Biochemist: Which surface does this 79-residue minibinder cover on its target, a PadR family transcriptional regulator from Actinomycetes?

The target sequence is: MPHGPVRVTEPLLAVLNALLEADDYELHGWAIMKTTGKSGPTIYKILERLAESGWVTSRWDTHTEPGKPRRRYYQLTGHGAASARQLIAQRQTKTATTTQVRLAFGWCRA

The starting binder is: MEEKVREMARKLRRLKKRGKNTAELEELFEEFLRQLKKLDEEDLSPEERRRIRRKLERIMGFLMEMYEEMWNSDEDDDQ

Co-folded model of the target and the binder:
């Protein structure tokens, strides 16, 4: 995706982790806000970028329980889930790889 | 769409009268109005209109859920 969410921020990672941990990679907006602790405006902006990049899709619920508000659900696409896992792994591996190289080789050139 | 705008404005006023902090709701509502105003531009392509409408639906989803959470928490409405 040439226009994926290029800038990685802590709120972005929090949203991606929340969706990856959810059943069917799907959550409604308030659940995302509660899980991440981020504000509605912040989450909205992140989801807009993810939608523009094809990482999430959204829909209105088809069954509204009596007395509950109609909810908009956000779901990682197959591409989005794969990309999110790769992004998260790259952040973890990049940090670990740099440390491991320094320790294991004494940094071959230093 | 105009009906939903008037309804949300009323909801915000009700929350303010109850002393709720509506700053985040107001921020999203202002964004909703900004996107809605873009639909009045004459040179929008059909794809651009669909993109804006999808944005409007996502914002409305957040507005509806945030309102319900604020209204139903600790509420004993004497109205």
């Amino acid at each position: 995706m040439p226009h994926g969410p290029v800038r990685v921020t802590e709120p972005l990672l929090a949203v991606l982790n929340a969706l990856l941990e959810a059943d069917d990679y799907e959550l409604h907006g308030w659940a995302i806000m509660k899980t991440t602790g981020k504000s509605g405006p912040t989450i909205y902006k992140i989801l807009e970028r993810l939608a523009e990049s094809g990482w999430v899709t959204s829909r209105w619920d088809t069954h509204t329980e009596p007395g509950k508000p109609r909810r908009r659900y956000y779901q990682l696409t197959g591409h989005g889930a794969a990309s999110a896992r790769q992004l998260i792994a790259q952040r973890q591996t990049k940090t670990a790889t740099t440390t491991q190289v320094r320790l294991a080789f004494g940094w071959c050139r230093a | 769409m105009e009906e939903k705008v008037r309804e949300m404005a009323r909801k915000l006023r009700r929350l303010k009268k109850r002393g709720k902090n509506t700053a985040e709701l107001e921020e999203l509502f202002e964004e909703f109005l900004r996107q809605l105003k873009k639909l009045d531009e004459e040179d929008l392509s059909p794809e651009e209109r669909r993109r804006i409408r999808r944005k409007l639906e996502r914002i409305m989803g957040f507005l509806m859920e945030m309102y319900e959470e604020m209204w139903n928490s600790d509420e004993d409405d004497d109205q």

Structural biologist: It covers a helical face bearing the target's Trp30, Met33, Pro41, Tyr44, Leu47 and Glu48, neighbouring strands carrying Trp60, Arg72 and Tyr74, and the loop around Pro69. The binder uses its second and third helices. All structures and binding effects discussed here are computed, not measured.

Biochemist: Is p.Glu27Val with p.Glu69His enhancing, neutral or detrimental for affinity?

Structural biologist: Enhancing, by prediction. Val27 in binder helix 2 rests on target Pro41, as glutamate does. His69 in helix 3 keeps the contact with target Trp30 and adds a hydrogen bond to it. Valine may suit the nonpolar proline ring, and histidine the indole, but neither earns separate credit. This design becomes the parent sequence, on which further mutations build.

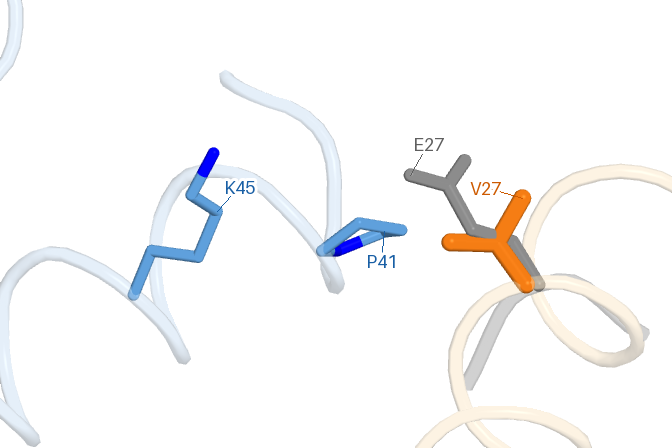
Binder p.Glu27Val, old side chain gray and new orange, with target Pro41 and Lys45 in blue. Dashes in these pictures mark polar contacts in a single prediction; the description keeps to bonds found in a majority of the models.

Biochemist: I only have budget for improved binding. Does p.His69Ile qualify?

Structural biologist: It doesn't; predicted binding falls sharply. Isoleucine cannot make histidine's hydrogen bond to target Trp30, and its branched shape may fit poorly there. That is only inference, since this binder cannot be placed reliably. His69 stays.

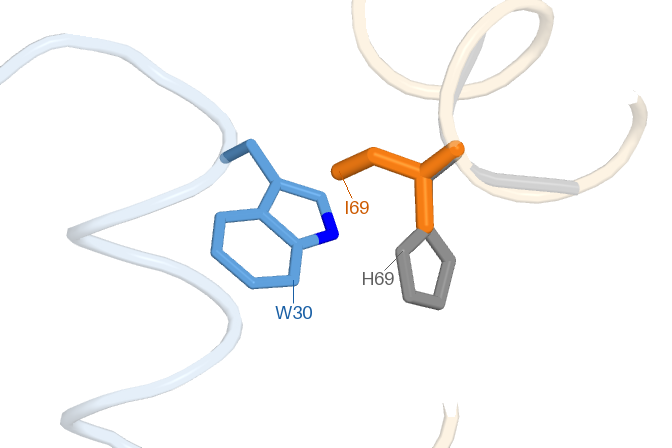
Binder p.His69Ile, overlaid on the parent pose, beside target Trp30.

Biochemist: What's the likely effect of p.Ile59Leu?

Structural biologist: Likely a gain in binding. Both side chains reach from helix 3 to target Tyr44, but leucine generally favors helices and may sit more comfortably against the ring. Binder Glu65 also gains contact with target Trp60 and Arg72, and binder Asn72 with target Pro69, while binder Phe62 leaves target Gly29. Leu59 joins the parent sequence.

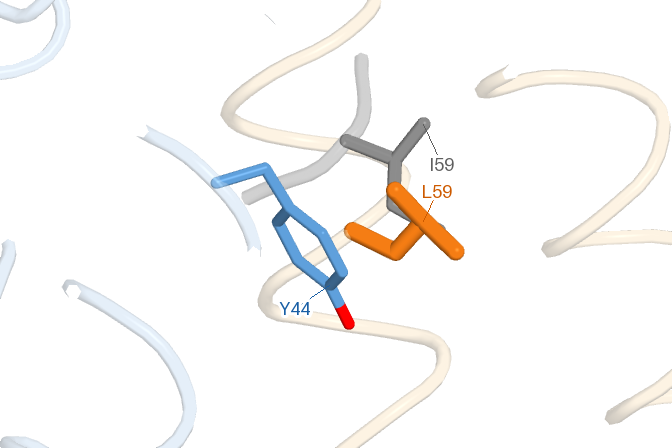
Binder p.Ile59Leu beside target Tyr44.

Biochemist: Frankly, is p.Arg58Tyr with p.Met64Leu good or bad news?

Structural biologist: Bad news: modelled binding suffers greatly. In helix 3, Tyr58 lies against target Tyr44, Ala51 and Tyr74, but gives up arginine's salt bridge to Glu48. Binder Leu64 keeps methionine's contact with target Trp60, while binder Glu65 loses target Trp60 and Arg72. The rigid tyrosine may fit awkwardly, though either mutation could be responsible. Neither is kept.

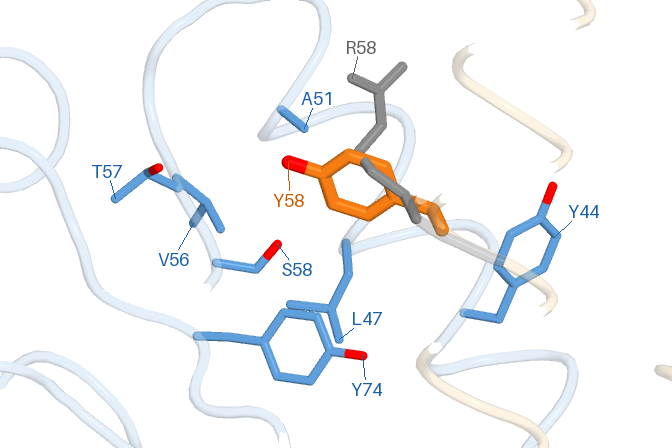
Binder p.Arg58Tyr among target residues including Tyr44, Leu47, Ala51 and Tyr74.

Biochemist: How would you classify p.Glu68Leu?

Structural biologist: Detrimental to predicted affinity. Binder Glu68, late in helix 3, touches the target loop at Pro69 and Arg70 and hydrogen-bonds to the Arg70 backbone. Leucine meets target Pro69 and Arg71 but cannot form that bond, which may explain the loss. Binder Glu65 also trades its hydrogen bond to target His28 for one to the Arg72 backbone. Glu68 stays.

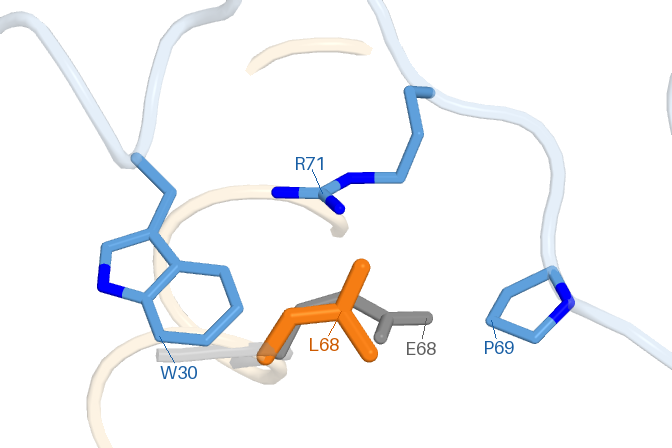
Binder p.Glu68Leu with target Trp30, Pro69 and Arg71, the old binder overlaid on the new pose.

Biochemist: Does p.Glu24Tyr qualify as an improvement?

Structural biologist: It doesn't; computed binding goes far down. Either residue in helix 2 contacts target Ser39 and Pro41, but only glutamate hydrogen-bonds to the Gly40 backbone. A carboxylate plausibly suits the start of that target helix better than a bulky ring does. Binder Phe62 also loses touch with target Met33. The parent sequence stands.

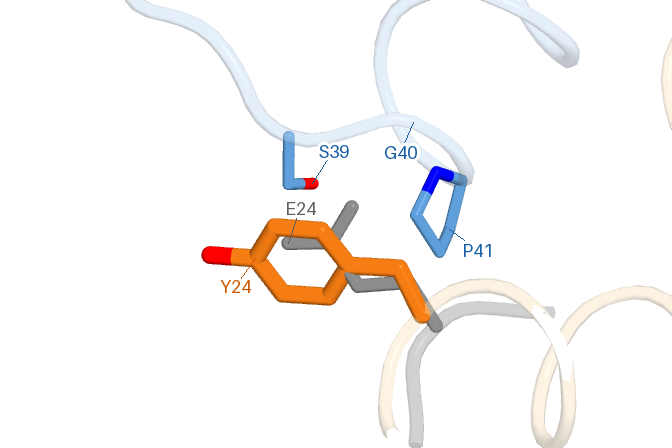
Binder p.Glu24Tyr with target Ser39, Gly40 and Pro41.

Biochemist: What should I expect from p.Lys55Ala with p.Asn72Val?

Structural biologist: Likely a large loss in binding. Lys55 in helix 3 lies against target Glu48 and forms a salt bridge with Glu52, whereas alanine only grazes Tyr44 and Glu48. Binder Val72 retains asparagine's contact with target Pro69, but binder His69 loses its hydrogen bond to target Trp30. Removing a positive charge beside the acidic patch may hurt, though the mutations aren't separated. Both are dropped.

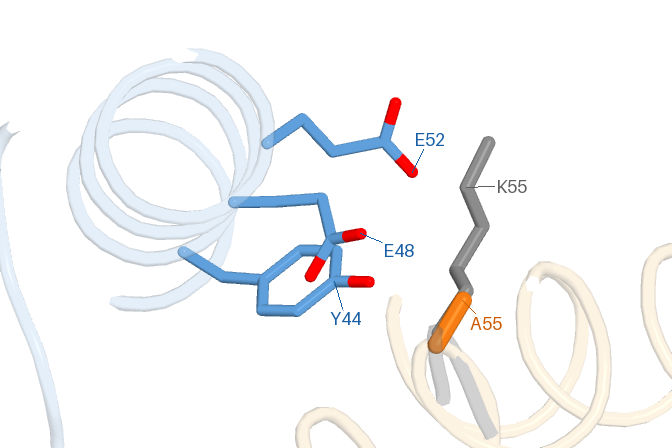
Binder p.Lys55Ala with target Tyr44, Glu48 and Glu52.

Biochemist: What's the news on p.Leu59Ile with p.His69Glu?

Structural biologist: Bad: predicted binding suffers heavily. Both restore starting residues. Binder Ile59 still meets target Tyr44, and binder Glu69 still meets target Trp30, but histidine's hydrogen bonds to target Trp30 and Arg71, both present in this parent, disappear. That agrees with the earlier gains without apportioning the loss. Leu59 and His69 remain.

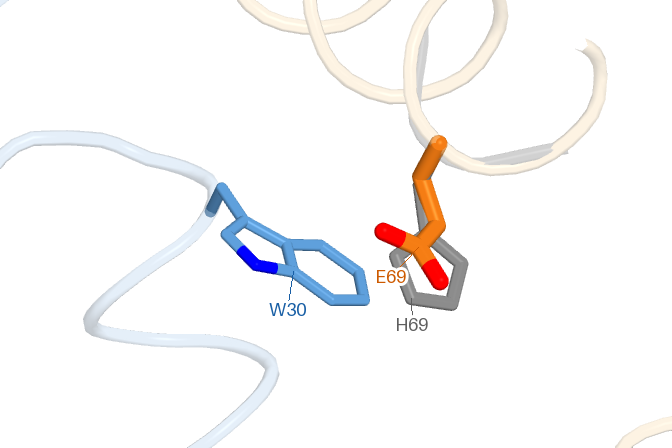
Binder p.His69Glu beside target Trp30, the old binder overlaid on the new pose.

Biochemist: Is p.His69Arg enhancing, neutral or detrimental?

Structural biologist: Neutral, as modelled. Arginine still lies on target Trp30, but lacks histidine's hydrogen bonds and brings a like charge near target Arg71. Other shifts, including a salt bridge from binder Glu57 to target Arg72, may compensate. Histidine and arginine both offer the indole a flat, nitrogen-rich group, which might be what isoleucine lacks. His69 is retained.

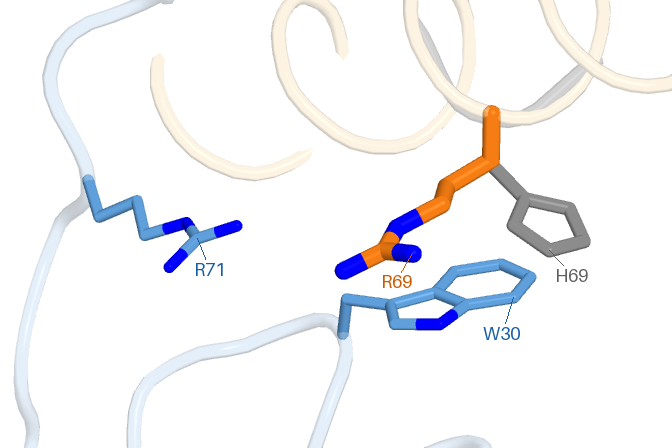
Binder p.His69Arg with target Trp30 and Arg71, the old binder overlaid on the new pose.

Biochemist: Would p.Glu24Lys with p.Phe62Glu earn a place in my budget?

Structural biologist: No; expected binding drops steeply. In the parent, Phe62 on helix 3 fills a largely nonpolar pocket formed by target Met33, Gly40, Ile43, Tyr44, Leu47 and Tyr74. Glutamate would bury a charge there, while binder Lys24 could not accept the hydrogen bond from the target's Gly40 backbone. No dependable bound arrangement emerges, so both explanations are conjecture. Neither mutation is kept.

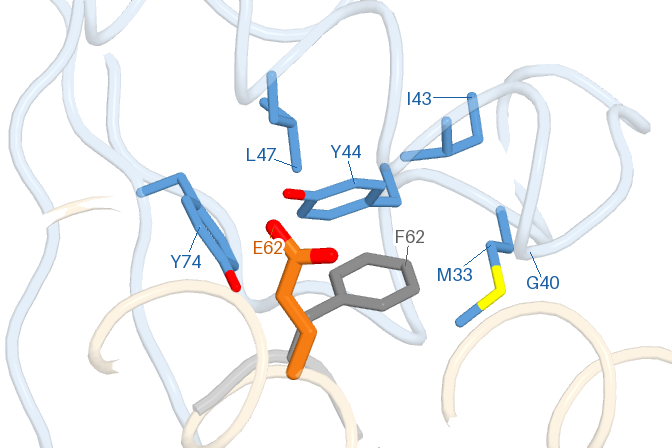
Binder p.Phe62Glu, overlaid on the parent pose, among target Met33, Gly40, Ile43, Tyr44, Leu47 and Tyr74.

Biochemist: What is p.Arg58Met likely to do?

Structural biologist: A gain in binding is predicted. Arginine pairs with target Glu48 and touches Ala51; methionine instead settles against Tyr44, Leu47, Glu48 and Tyr74. Binder Arg54 takes over both of arginine's former contacts. A flexible nonpolar chain seems to suit this patch, with a neighbour supplying the charge. Met58 enters the parent sequence.

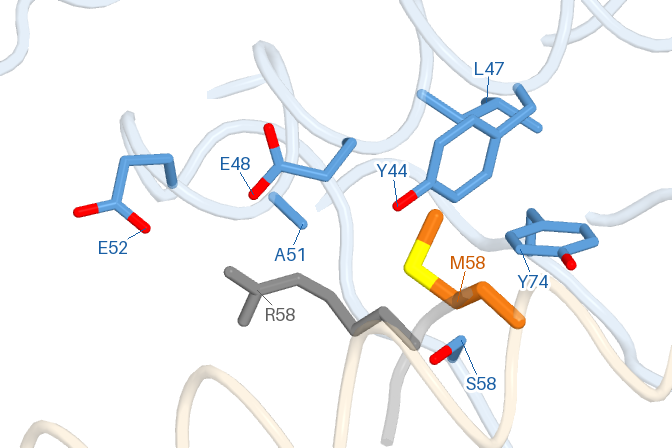
Binder p.Arg58Met among target residues including Tyr44, Leu47, Glu48 and Tyr74.

Biochemist: Is p.Phe62Met good or bad news for binding?

Structural biologist: It's neutral news, by prediction. Methionine keeps phenylalanine's contacts with target Gly29, Met33, Gly40 and Ile43, but not Tyr44, Leu47 or Tyr74. The contacts don't explain why that costs so little; perhaps nonpolar character matters more than aromaticity. Phe62 stays.

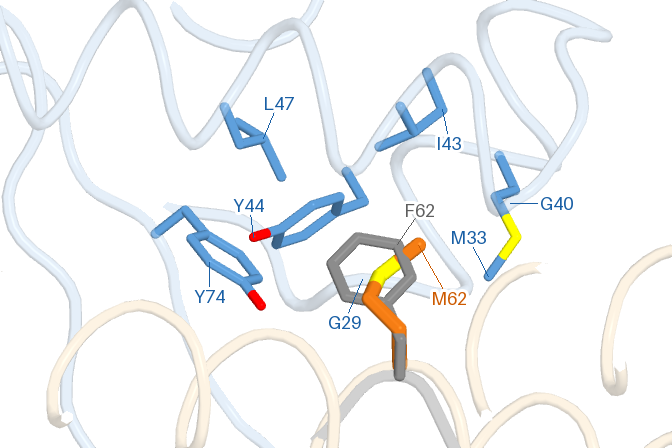
Binder p.Phe62Met among target Gly29, Met33, Gly40, Ile43, Tyr44, Leu47 and Tyr74.

Biochemist: How do you classify p.Glu24Asp with p.Met64Glu?

Structural biologist: Strongly detrimental to computed affinity. The shorter binder Asp24 keeps target Pro41 but loses Ser39. Binder Met64 now rests on target Pro69 and Arg70, whereas glutamate hardly reaches Pro69. Binder Arg54 also loses its salt bridges to target Glu48 and Glu52. Lost reach or lost nonpolar packing could each contribute, and neither mutation carries forward.

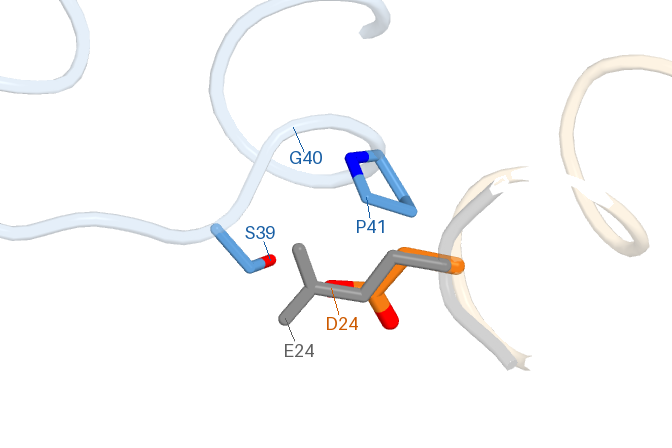
Binder p.Glu24Asp with target Ser39, Gly40 and Pro41.

Biochemist: Does p.Glu31Asp qualify for the budget?

Structural biologist: It doesn't; predicted binding is flat. Both acids only brush target Tyr44 from helix 2, so shortening the side chain probably sacrifices little. The parent sequence keeps Glu31.

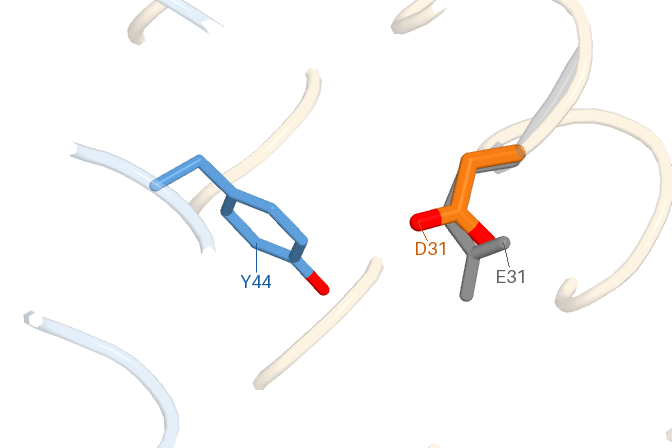
Binder p.Glu31Asp beside target Tyr44.

Biochemist: What's the likely effect of p.Glu57Ile?

Structural biologist: Likely no real change. From helix 3, isoleucine keeps glutamate's contacts with target Trp60 and Arg72 but forfeits the salt bridge to Arg72. Nonpolar packing, or the regained hydrogen bond between binder Glu24 and the target's Gly40 backbone, may offset that. Glu57 stays.

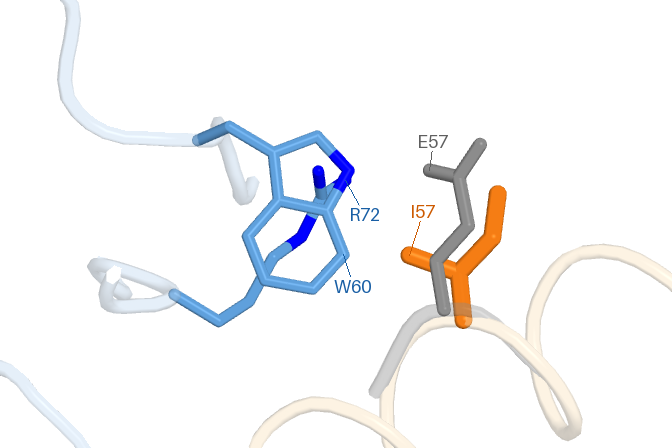
Binder p.Glu57Ile with target Trp60 and Arg72.

Biochemist: Plainly, is p.Met66Trp good or bad news?

Structural biologist: Bad news: modelled binding suffers severely. Met66 in helix 3 nestles against target Met33 and Gly40. Tryptophan abandons both for target Trp30, suggesting that it is too bulky for methionine's niche. Met66 remains.

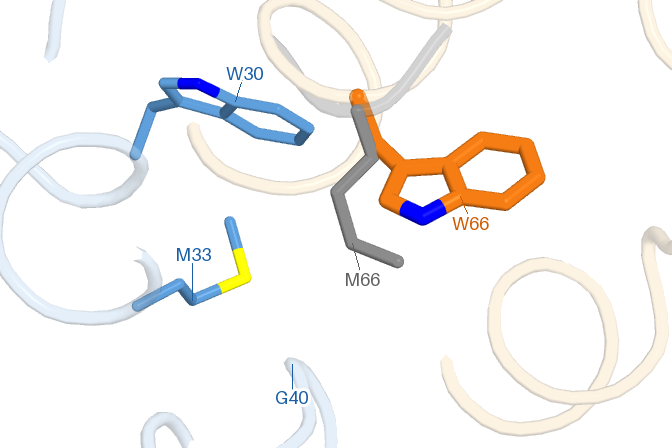
Binder p.Met66Trp with target Trp30, Met33 and Gly40.

Biochemist: Which design comes out best overall?

Structural biologist: The one carrying p.Glu27Val, p.Arg58Met, p.Ile59Leu and p.Glu69His. It is predicted to bind far better than the start, with a confidently modelled interface.

Its sequence is: MEEKVREMARKLRRLKKRGKNTAELEVLFEEFLRQLKKLDEEDLSPEERRRIRRKLEMLMGFLMEMYEHMWNSDEDDDQ

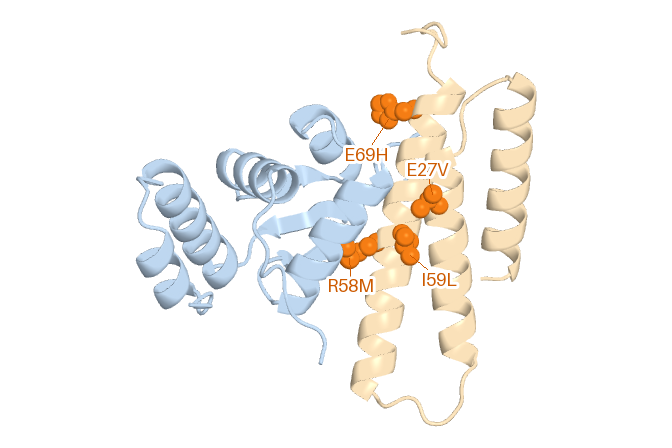
The whole final complex, target pale blue and binder pale orange, with side chains that differ from the start as orange spheres.

Biochemist: So what does this target want from a binder?

Structural biologist: The predictions favor a nonpolar centre on binder helix 3. Met58 and Leu59 cover target Tyr44, phenylalanine or methionine at binder position 62 occupies the adjoining pocket, and binder Met66 meets target Met33. Against target Trp30, they favor histidine or arginine at binder position 69.

Around that centre, they favor keeping binder Arg54 and Lys55 near the acidic target Glu48 and Glu52, binder Glu24 and Val27 near target Pro41, and binder Met64 and Glu68 along the target's Pro69 loop. Support for binder positions 27, 55 and 64 comes only from paired mutations, and for 54 only from contacts. Positions 31 and 57 tolerate the replacements tried.

The predictions argue against large aromatics at binder positions 24 and 66, leucine at 68 and isoleucine at 69. Less certainly, they also argue against burying a charge at 62 or removing the positive charge at 55.